Biochemist: The target is a response regulator from Flavobacteriaceae.

Target sequence: MKEIFIVEDDQDIRELIELLLSDAYTVRSFPNAERFKNSIATGRPDLILMDIMLPDGNGQEMCKKLAQNKETNEIPVILMSAHTDIVDETACDFIAKPFDVDDLLLRIEKHINA

Starting binder: SPLRLLLRFLEFARDRKIDRRQFRVLLRYAIKSFGPDDEPIRRYLERVLEQEDEDIETIIENLREEFRELAA

A model of the two together, with the target as the first chain:
Amino acid sequence: MKEIFIVEDDQDIRELIELLLSDAYTVRSFPNAERFKNSIATGRPDLILMDIMLPDGNGQEMCKKLAQNKETNEIPVILMSAHTDIVDETACDFIAKPFDVDDLLLRIEKHINA
Amino acid sequence: SPLRLLLRFLEFARDRKIDRRQFRVLLRYAIKSFGPDDEPIRRYLERVLEQEDEDIETIIENLREEFRELAA
């Protein structure tokens, strides 16, 4: 079963995503960048969902660093955005919050099975 | 649309036969998608969240019936 890491500081959004995905995927969620960085150092997921705005980091910059590291550069990353002016980078896909369930599932399936 | 999102969540909840805690997670998220112009709908759904005595399947079906016509 494929594994997905979720980095999201809002507990309600973390629980929602876990509920939506747990039927098809193993899901681990992290409330901040520090917890995610500790876990990615010892285990590699098949996909990362990451909020752009985190209390202790910027998900877009973290995605760039993951893409530059040979041990993590093959892991697909989808950034979650709250309809901001943030310019998208070429290394990462994104989805707007509030997200459409079907759109989220399709984007995950596209990347995880590619 | 917030109404389409709500109906999709209610369909998911029915098909997966989710428990009360899971239903509250879905409903809280759907409520957040309604804006100021939909305050009566938001308050109604918040009251539904406070119902502890009713069967979840009954709550889901009542909501689907009530809001299906609004989304058409």

Structural biologist: All structures and binding outcomes here are computed, with no experiment behind them.

Biochemist: The first trial gives the binder isoleucine in place of Arg8 and tyrosine in place of Arg16. These arginines form salt bridges with target Asp102 and Asp23, respectively. Does predicted binding drop?

Structural biologist: Yes, sharply, and no reliable pose emerges. Losing both charge pairs is a plausible cause. The starting design remains our baseline, the best so far, on which each trial builds.

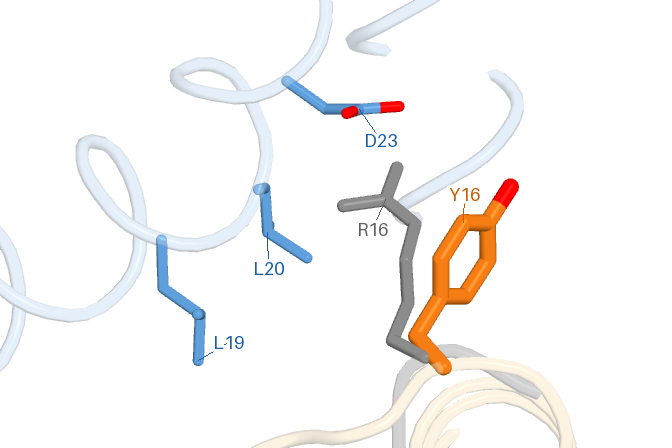
Tyrosine in place of Arg16, overlaid on the earlier pose near target Leu19, Leu20 and Asp23, with the old side chain gray, the new orange and target residues blue. Dashes in these pictures mark polar contacts in a single prediction; a bond that most other predictions lack is treated as absent in the text.

Biochemist: Next come alanine in place of Phe12, which rests on target Leu19 and Leu20, and histidine in place of Lys32, which pairs with target Asp10 and Asp12. Do they weaken binding?

Structural biologist: No, predicted binding looks about the same, and the baseline stays. Ala12 only grazes target Leu19, while His32 meets target Pro98. The binder shifts, and new contacts, including Arg8 with target Asp23, may offset the losses.

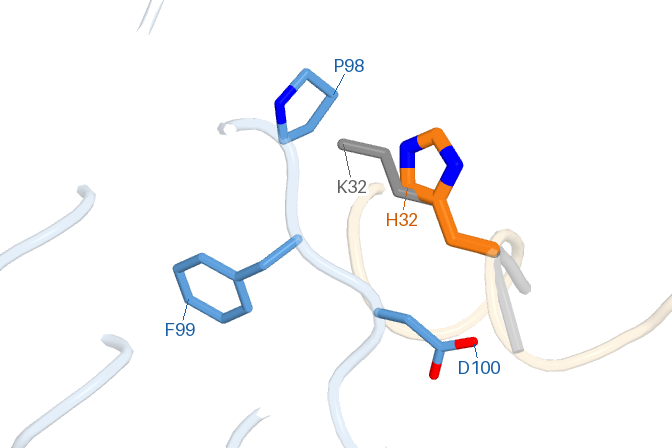
Histidine in place of Lys32 near target Pro98, Phe99 and Asp100, with the old binder overlaid on the new pose.

Biochemist: Take isoleucine in place of Leu5, which brushes target Phe99, and tryptophan in place of Phe12, on those target leucines. Should I worry about binding?

Structural biologist: No, it is predicted to improve, making this the baseline. Ile5 lies against target Pro98, Phe99 and Asp100, while Trp12 keeps both leucines and reaches target Val101. Fuller packing probably helps, though either substitution could be responsible.

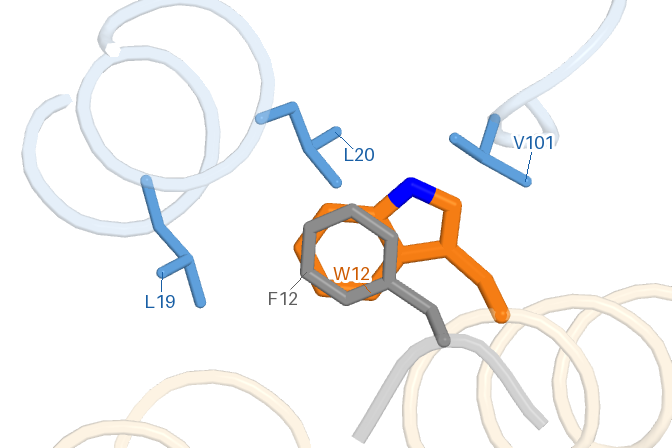
Tryptophan in place of Phe12, beside target Leu19, Leu20 and Val101.

Biochemist: Would lysine in place of Arg4, now just skimming target Asp100, tighten or loosen the grip?

Structural biologist: Neither, by the prediction, so the baseline stands. Lys4 makes no lasting contact, suggesting that the arginine's light touch adds little.

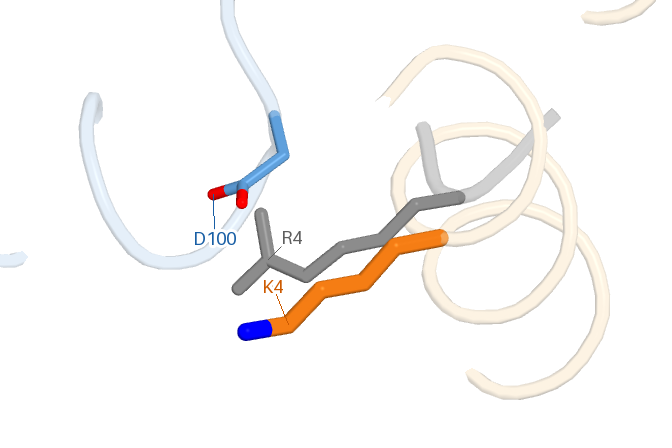
Lysine in place of Arg4, near target Asp100.

Biochemist: Consider leucine in place of Phe9, lysine in place of Arg16, histidine in place of Leu26 and phenylalanine in place of Ser33. On the target, the phenylalanine being replaced touches Leu16, Leu20, Asp100 and Val101, the arginine pairs with Asp23, the leucine grazes Leu16 and the serine meets Pro98. Will this bind worse?

Structural biologist: Yes, it is predicted to, so we keep the baseline. Without a trustworthy pose, I can't single out a cause.

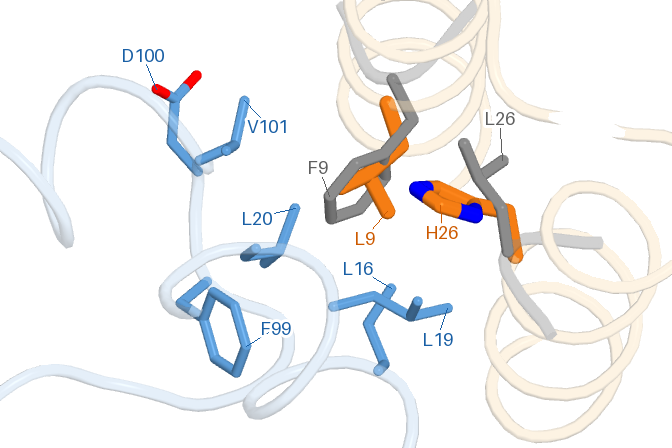
Leucine in place of Phe9 and histidine in place of Leu26, near target Leu16, Leu19, Leu20 and Val101.

Biochemist: Judge isoleucine in place of Arg4, leucine in place of Phe9, threonine in place of Arg16 and arginine in place of Tyr29. The first three have the contacts just described; the tyrosine touches target Ile13, Leu16 and Pro98 and hydrogen-bonds to the target's Phe99 backbone. Does binding drop?

Structural biologist: Yes, predicted binding falls steeply, and the baseline holds. The pose is uncertain, but putting a charge against a hydrophobic patch while losing a salt bridge could be costly.

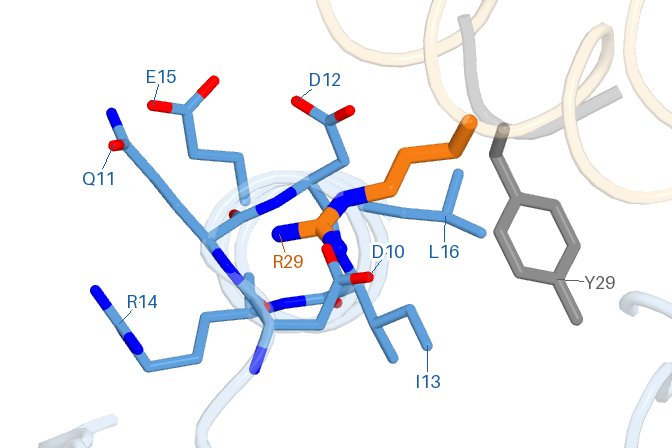
Arginine in place of Tyr29, overlaid on the earlier pose near target Asp12, Ile13 and Leu16.

Biochemist: Now take histidine in place of Phe9, arginine in place of Gln22, proline in place of Val25 and arginine in place of Lys32. Phe9 and Lys32 keep their earlier partners, Gln22 touches target Leu19, and Val25 touches target Glu15 and Leu16. Does this weaken binding?

Structural biologist: Yes, in the prediction it does, so none is kept. His9 hydrogen-bonds to the target backbone at Phe99 and Val101 but leaves the leucines. Arg22 skims target Leu19, Pro25 meets target Asp12 and Glu15, and Arg32 retains both salt bridges. Lost hydrophobic packing or proline straining the second helix may be responsible.

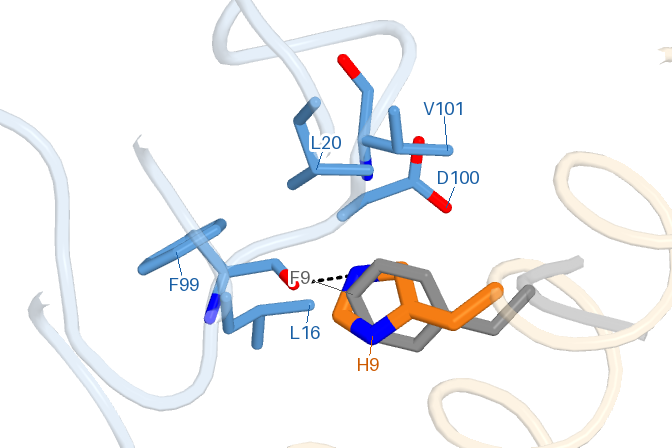
Histidine in place of Phe9, near target Leu16, Leu20, Phe99 and Val101.

Biochemist: What about glutamate in place of Gln22, isoleucine in place of Val25, alanine in place of Ser33 and serine in place of Glu69? The first three touch the target as before; Glu69 has no partner there. Should I worry?

Structural biologist: No, modelled binding improves, and this becomes the baseline. Glu22 and Ile25 keep their predecessors' partners. Ala33 eases off target Pro98 as binder Phe34 settles onto it, and Tyr29 loses its backbone hydrogen bond. The larger Ile25 may fit more snugly, but its effect isn't isolated.

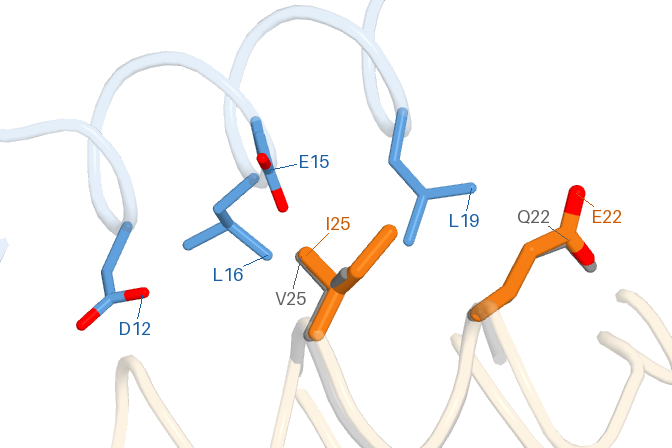
Isoleucine in place of Val25 and glutamate in place of Gln22, near target Glu15, Leu16 and Leu19.

Biochemist: Would lysine in place of Tyr29, which lies on target Ile13 and Leu16, tighten or loosen the grip?

Structural biologist: Loosen it greatly, the prediction says, so tyrosine stays. There is no dependable pose, but a flexible, charged chain probably covers that nonpolar patch poorly compared with a ring.

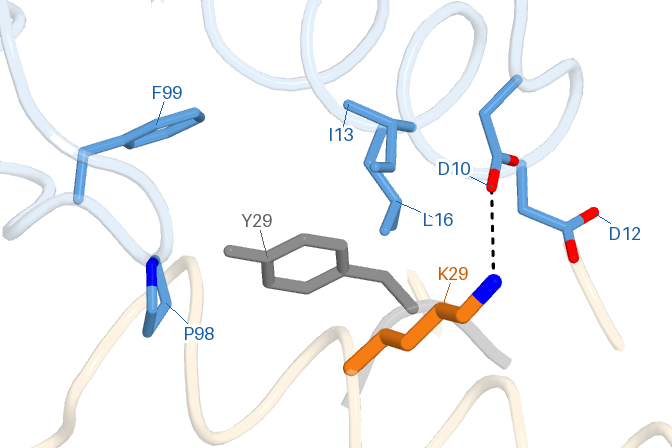
Lysine in place of Tyr29, near target Ile13, Leu16 and Pro98.

Biochemist: Next are leucine in place of Arg8, isoleucine in place of Phe9, aspartate in place of Glu22 and proline in place of Tyr29. The old residues' target partners include Asp102, Val101, Leu19 and Ile13, respectively. Will this bind worse?

Structural biologist: Yes, far worse as modelled, with no convincing pose, so the baseline is unchanged. Proline removes the ring and may distort the helix, while Leu8 cannot form a salt bridge.

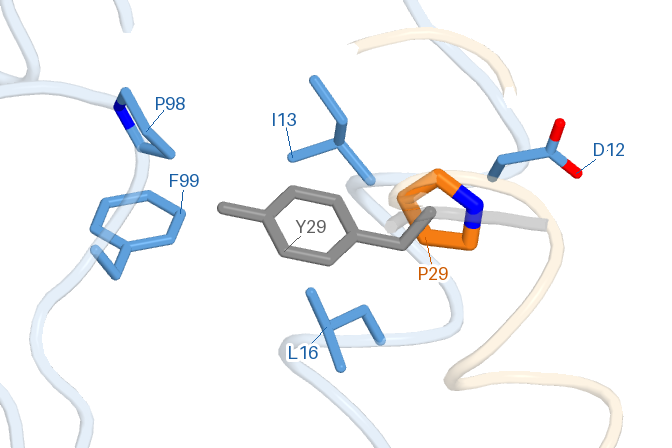
Proline in place of Tyr29, near target Ile13, Leu16 and Pro98.

Biochemist: Judge leucine in place of Phe9 alone. The ring currently contacts target Leu16, Leu20, Phe99 and Val101. Does predicted binding drop?

Structural biologist: No, it climbs, and Leu9 joins the baseline. It touches only target Leu16, so the contacts don't explain the gain. The earlier losses involving this leucine probably arose from the accompanying substitutions.

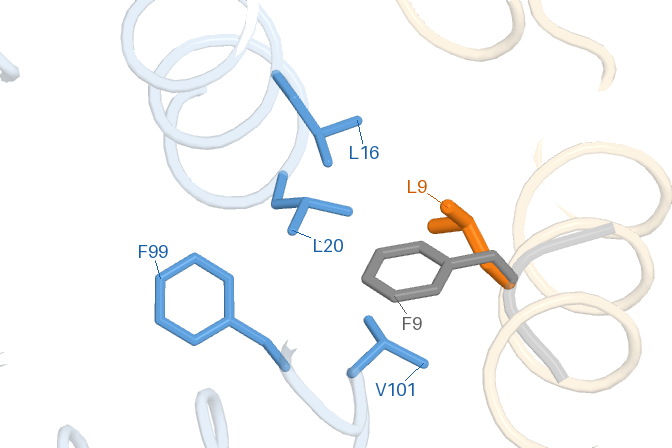
Leucine in place of Phe9, near target Leu16, Leu20, Phe99 and Val101.

Biochemist: Do lysine in place of Arg24 and alanine in place of Ile59 weaken binding? Neither original residue consistently touches the target.

Structural biologist: No, they strengthen predicted binding, and both carry forward. Neither new residue engages the target, but Leu9 now reaches target Val101, perhaps through a small adjustment of the binder's helices.

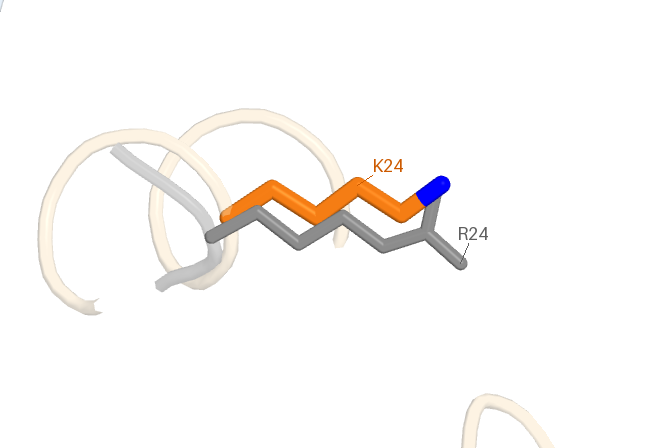
Lysine in place of Arg24, with no target residue nearby.

Biochemist: Should I worry about valine in place of Leu3, another residue without a target partner?

Structural biologist: Yes, binding is predicted to worsen, so leucine stays. Val3 has no partner either, leaving contacts uninformative. Valine's lower preference for helices might matter.

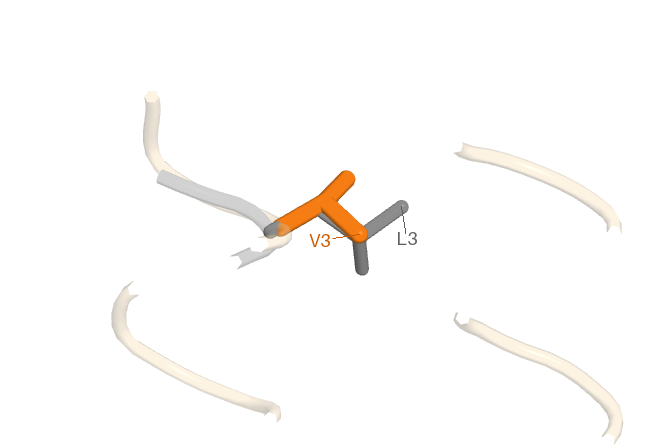
Valine in place of Leu3, with no target residue nearby.

Biochemist: Consider histidine in place of Ile5, tyrosine in place of Arg8, histidine in place of Arg28 and glutamine in place of Phe34. Ile5 touches target Asp100 and Phe34 target Pro98; Arg8 pairs with target Asp102, and Arg28 with target Asp12 and Glu15. Tighter or looser?

Structural biologist: Much looser in the prediction, so the baseline stands. His5 meets target Pro98 and hydrogen-bonds to the target's Phe99 backbone, Tyr8 touches target Asp100, His28 grazes target Asp12, and Gln34 disengages. The new contacts probably cannot repay the lost salt bridges.

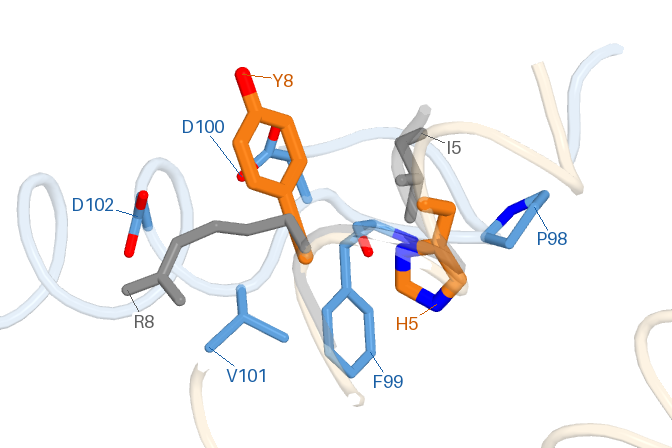
Histidine in place of Ile5 and tyrosine in place of Arg8, beside target Pro98 through Asp102.

Biochemist: Binder Arg20 makes no lasting target contact. Will leucine in place of Arg20 bind worse?

Structural biologist: Yes, far worse by prediction, so arginine stays. Leu20 of the binder also sits off the interface, and the contacts offer no explanation.

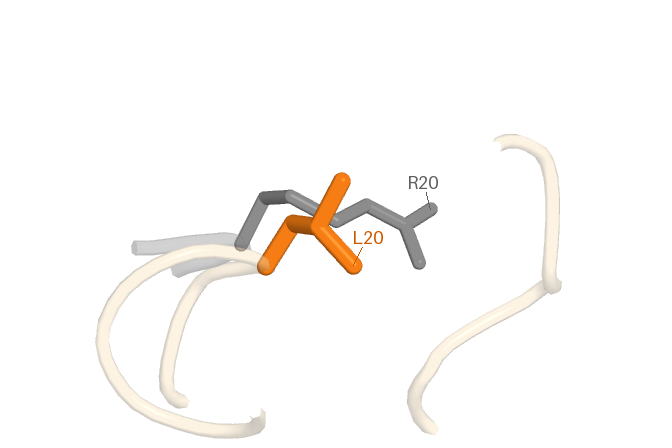
Leucine in place of Arg20, with no target residue nearby.

Biochemist: Judge tyrosine in place of Ile5, which touches target Asp100, with alanine in place of Leu9, which touches target Leu16 and Val101. Does predicted binding drop?

Structural biologist: Yes, sharply, and neither is kept. Tyr5 spreads over target Pro98, Phe99 and Asp100, but Ala9 scarcely reaches target Val101, and Phe34 leaves target Pro98. Alanine may leave a hydrophobic gap, or tyrosine may displace its neighbors.

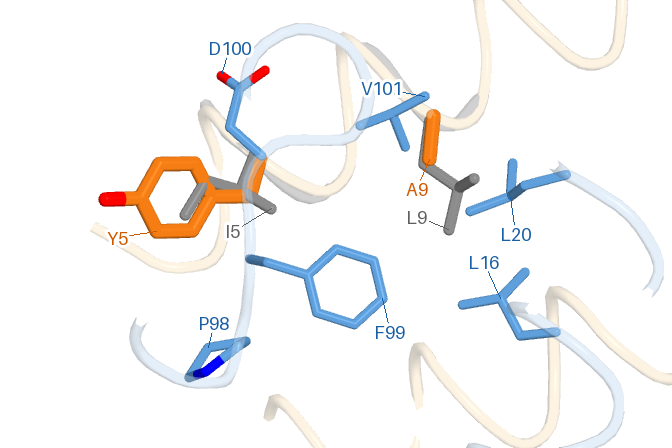
Tyrosine in place of Ile5 and alanine in place of Leu9, near target Leu16 and Pro98 through Val101.

Biochemist: Does tyrosine in place of Lys32, the partner of target Asp10 and Asp12, weaken binding?

Structural biologist: Yes, as modelled, so lysine stays. Tyr32 lies against target Ile13 and Pro98, and packing rearranges elsewhere. That apparently fails to offset the lost salt bridges, whereas the shifted pose with histidine may have done so.

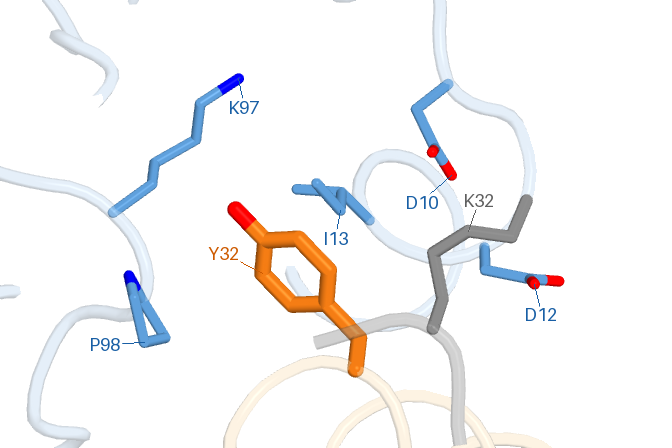
Tyrosine in place of Lys32, near target Asp10, Asp12, Ile13 and Pro98.

Biochemist: Should I worry about glutamine in place of Arg4 and aspartate in place of Glu61? Neither position currently engages the target.

Structural biologist: No, they seem to leave predicted binding alone, and the baseline remains. The replacements also lack target partners, which probably explains the tolerance.

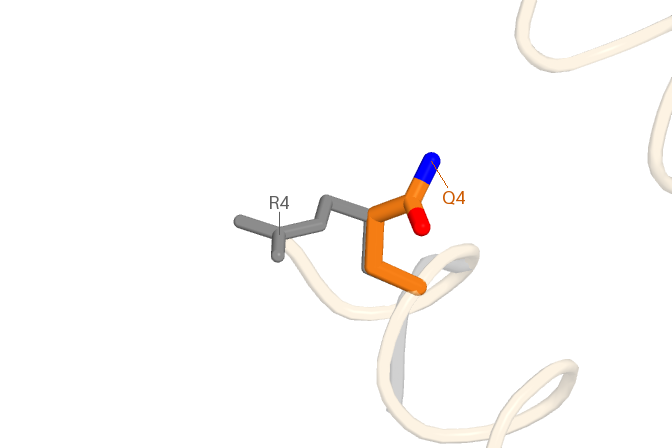
Glutamine in place of Arg4, with no target residue nearby.

Biochemist: Take threonine in place of Ile5, aspartate in place of Trp12, methionine in place of Leu26 and alanine in place of Phe34. On the target, the isoleucine touches Asp100, the tryptophan covers Leu19, Leu20 and Val101, the leucine brushes Leu16, and the phenylalanine meets Pro98. Tighter or looser?

Structural biologist: Far looser, by the prediction, so none carries forward. Thr5 finds target Val101 and Met26 target Leu19, but binder Asp12 and Ala34 lose contact. Removing both aromatic side chains probably uncovers hydrophobic surface.

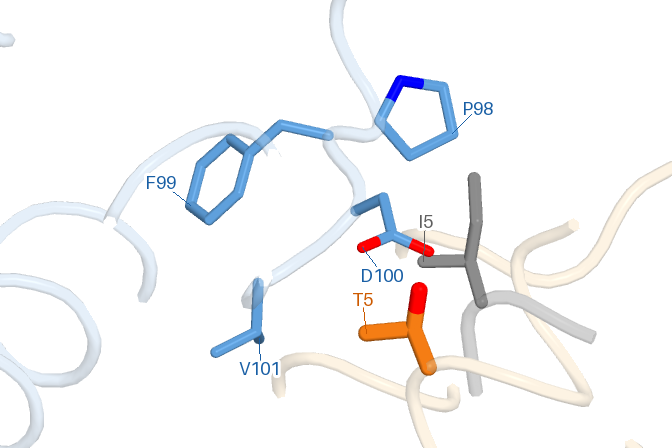
Threonine in place of Ile5, beside target Pro98 through Val101.

Biochemist: Which design comes out best overall?

Structural biologist: The current baseline, predicted to bind far better than the start. It carries Ile5, Leu9, Trp12, Glu22, Lys24, Ile25, Ala33, Ala59 and Ser69.

Final binder: SPLRILLRLLEWARDRKIDRREFKILLRYAIKAFGPDDEPIRRYLERVLEQEDEDIETAIENLREEFRSLAA

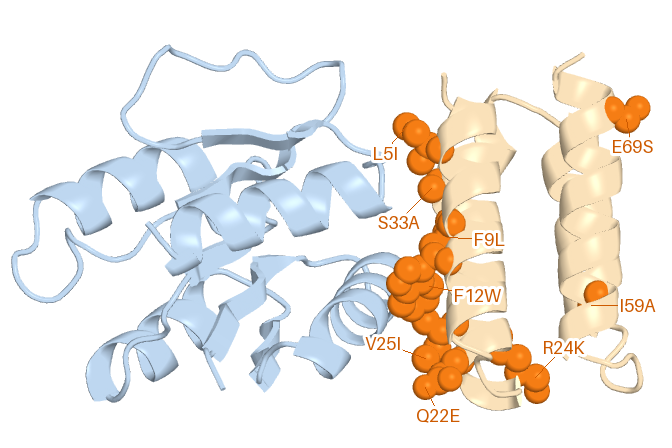
The final complex, with the target pale blue, the binder pale orange and side chains that differ from the start as orange spheres.

Biochemist: What does this target want from a binder?

Structural biologist: The predictions favor two helices presenting a hydrophobic center with positive edges. Binder Leu9, Trp12, Ile25 and Tyr29 cover the target patch formed by Ile13, Leu16, Leu19, Leu20 and Val101. Single substitutions favor leucine over phenylalanine at position 9 and tyrosine over lysine at 29; Trp12 and Ile25 are supported only in combinations. Binder Ile5, Glu22 and Phe34 extend the packing to target Asp100, Leu19 and Pro98, respectively.

Around that center, Arg8 pairs with target Asp102, Arg16 with target Asp23, Arg28 with target Asp12 and Glu15, and Lys32 with target Asp10 and Asp12. Of these, only Lys32 is tested alone.

The predictions generally disfavor designs that strip those charges, put charge in the hydrophobic center or introduce proline into the second helix. They also favor keeping binder Leu3 and Arg20, so a position without target contacts is not necessarily free to change.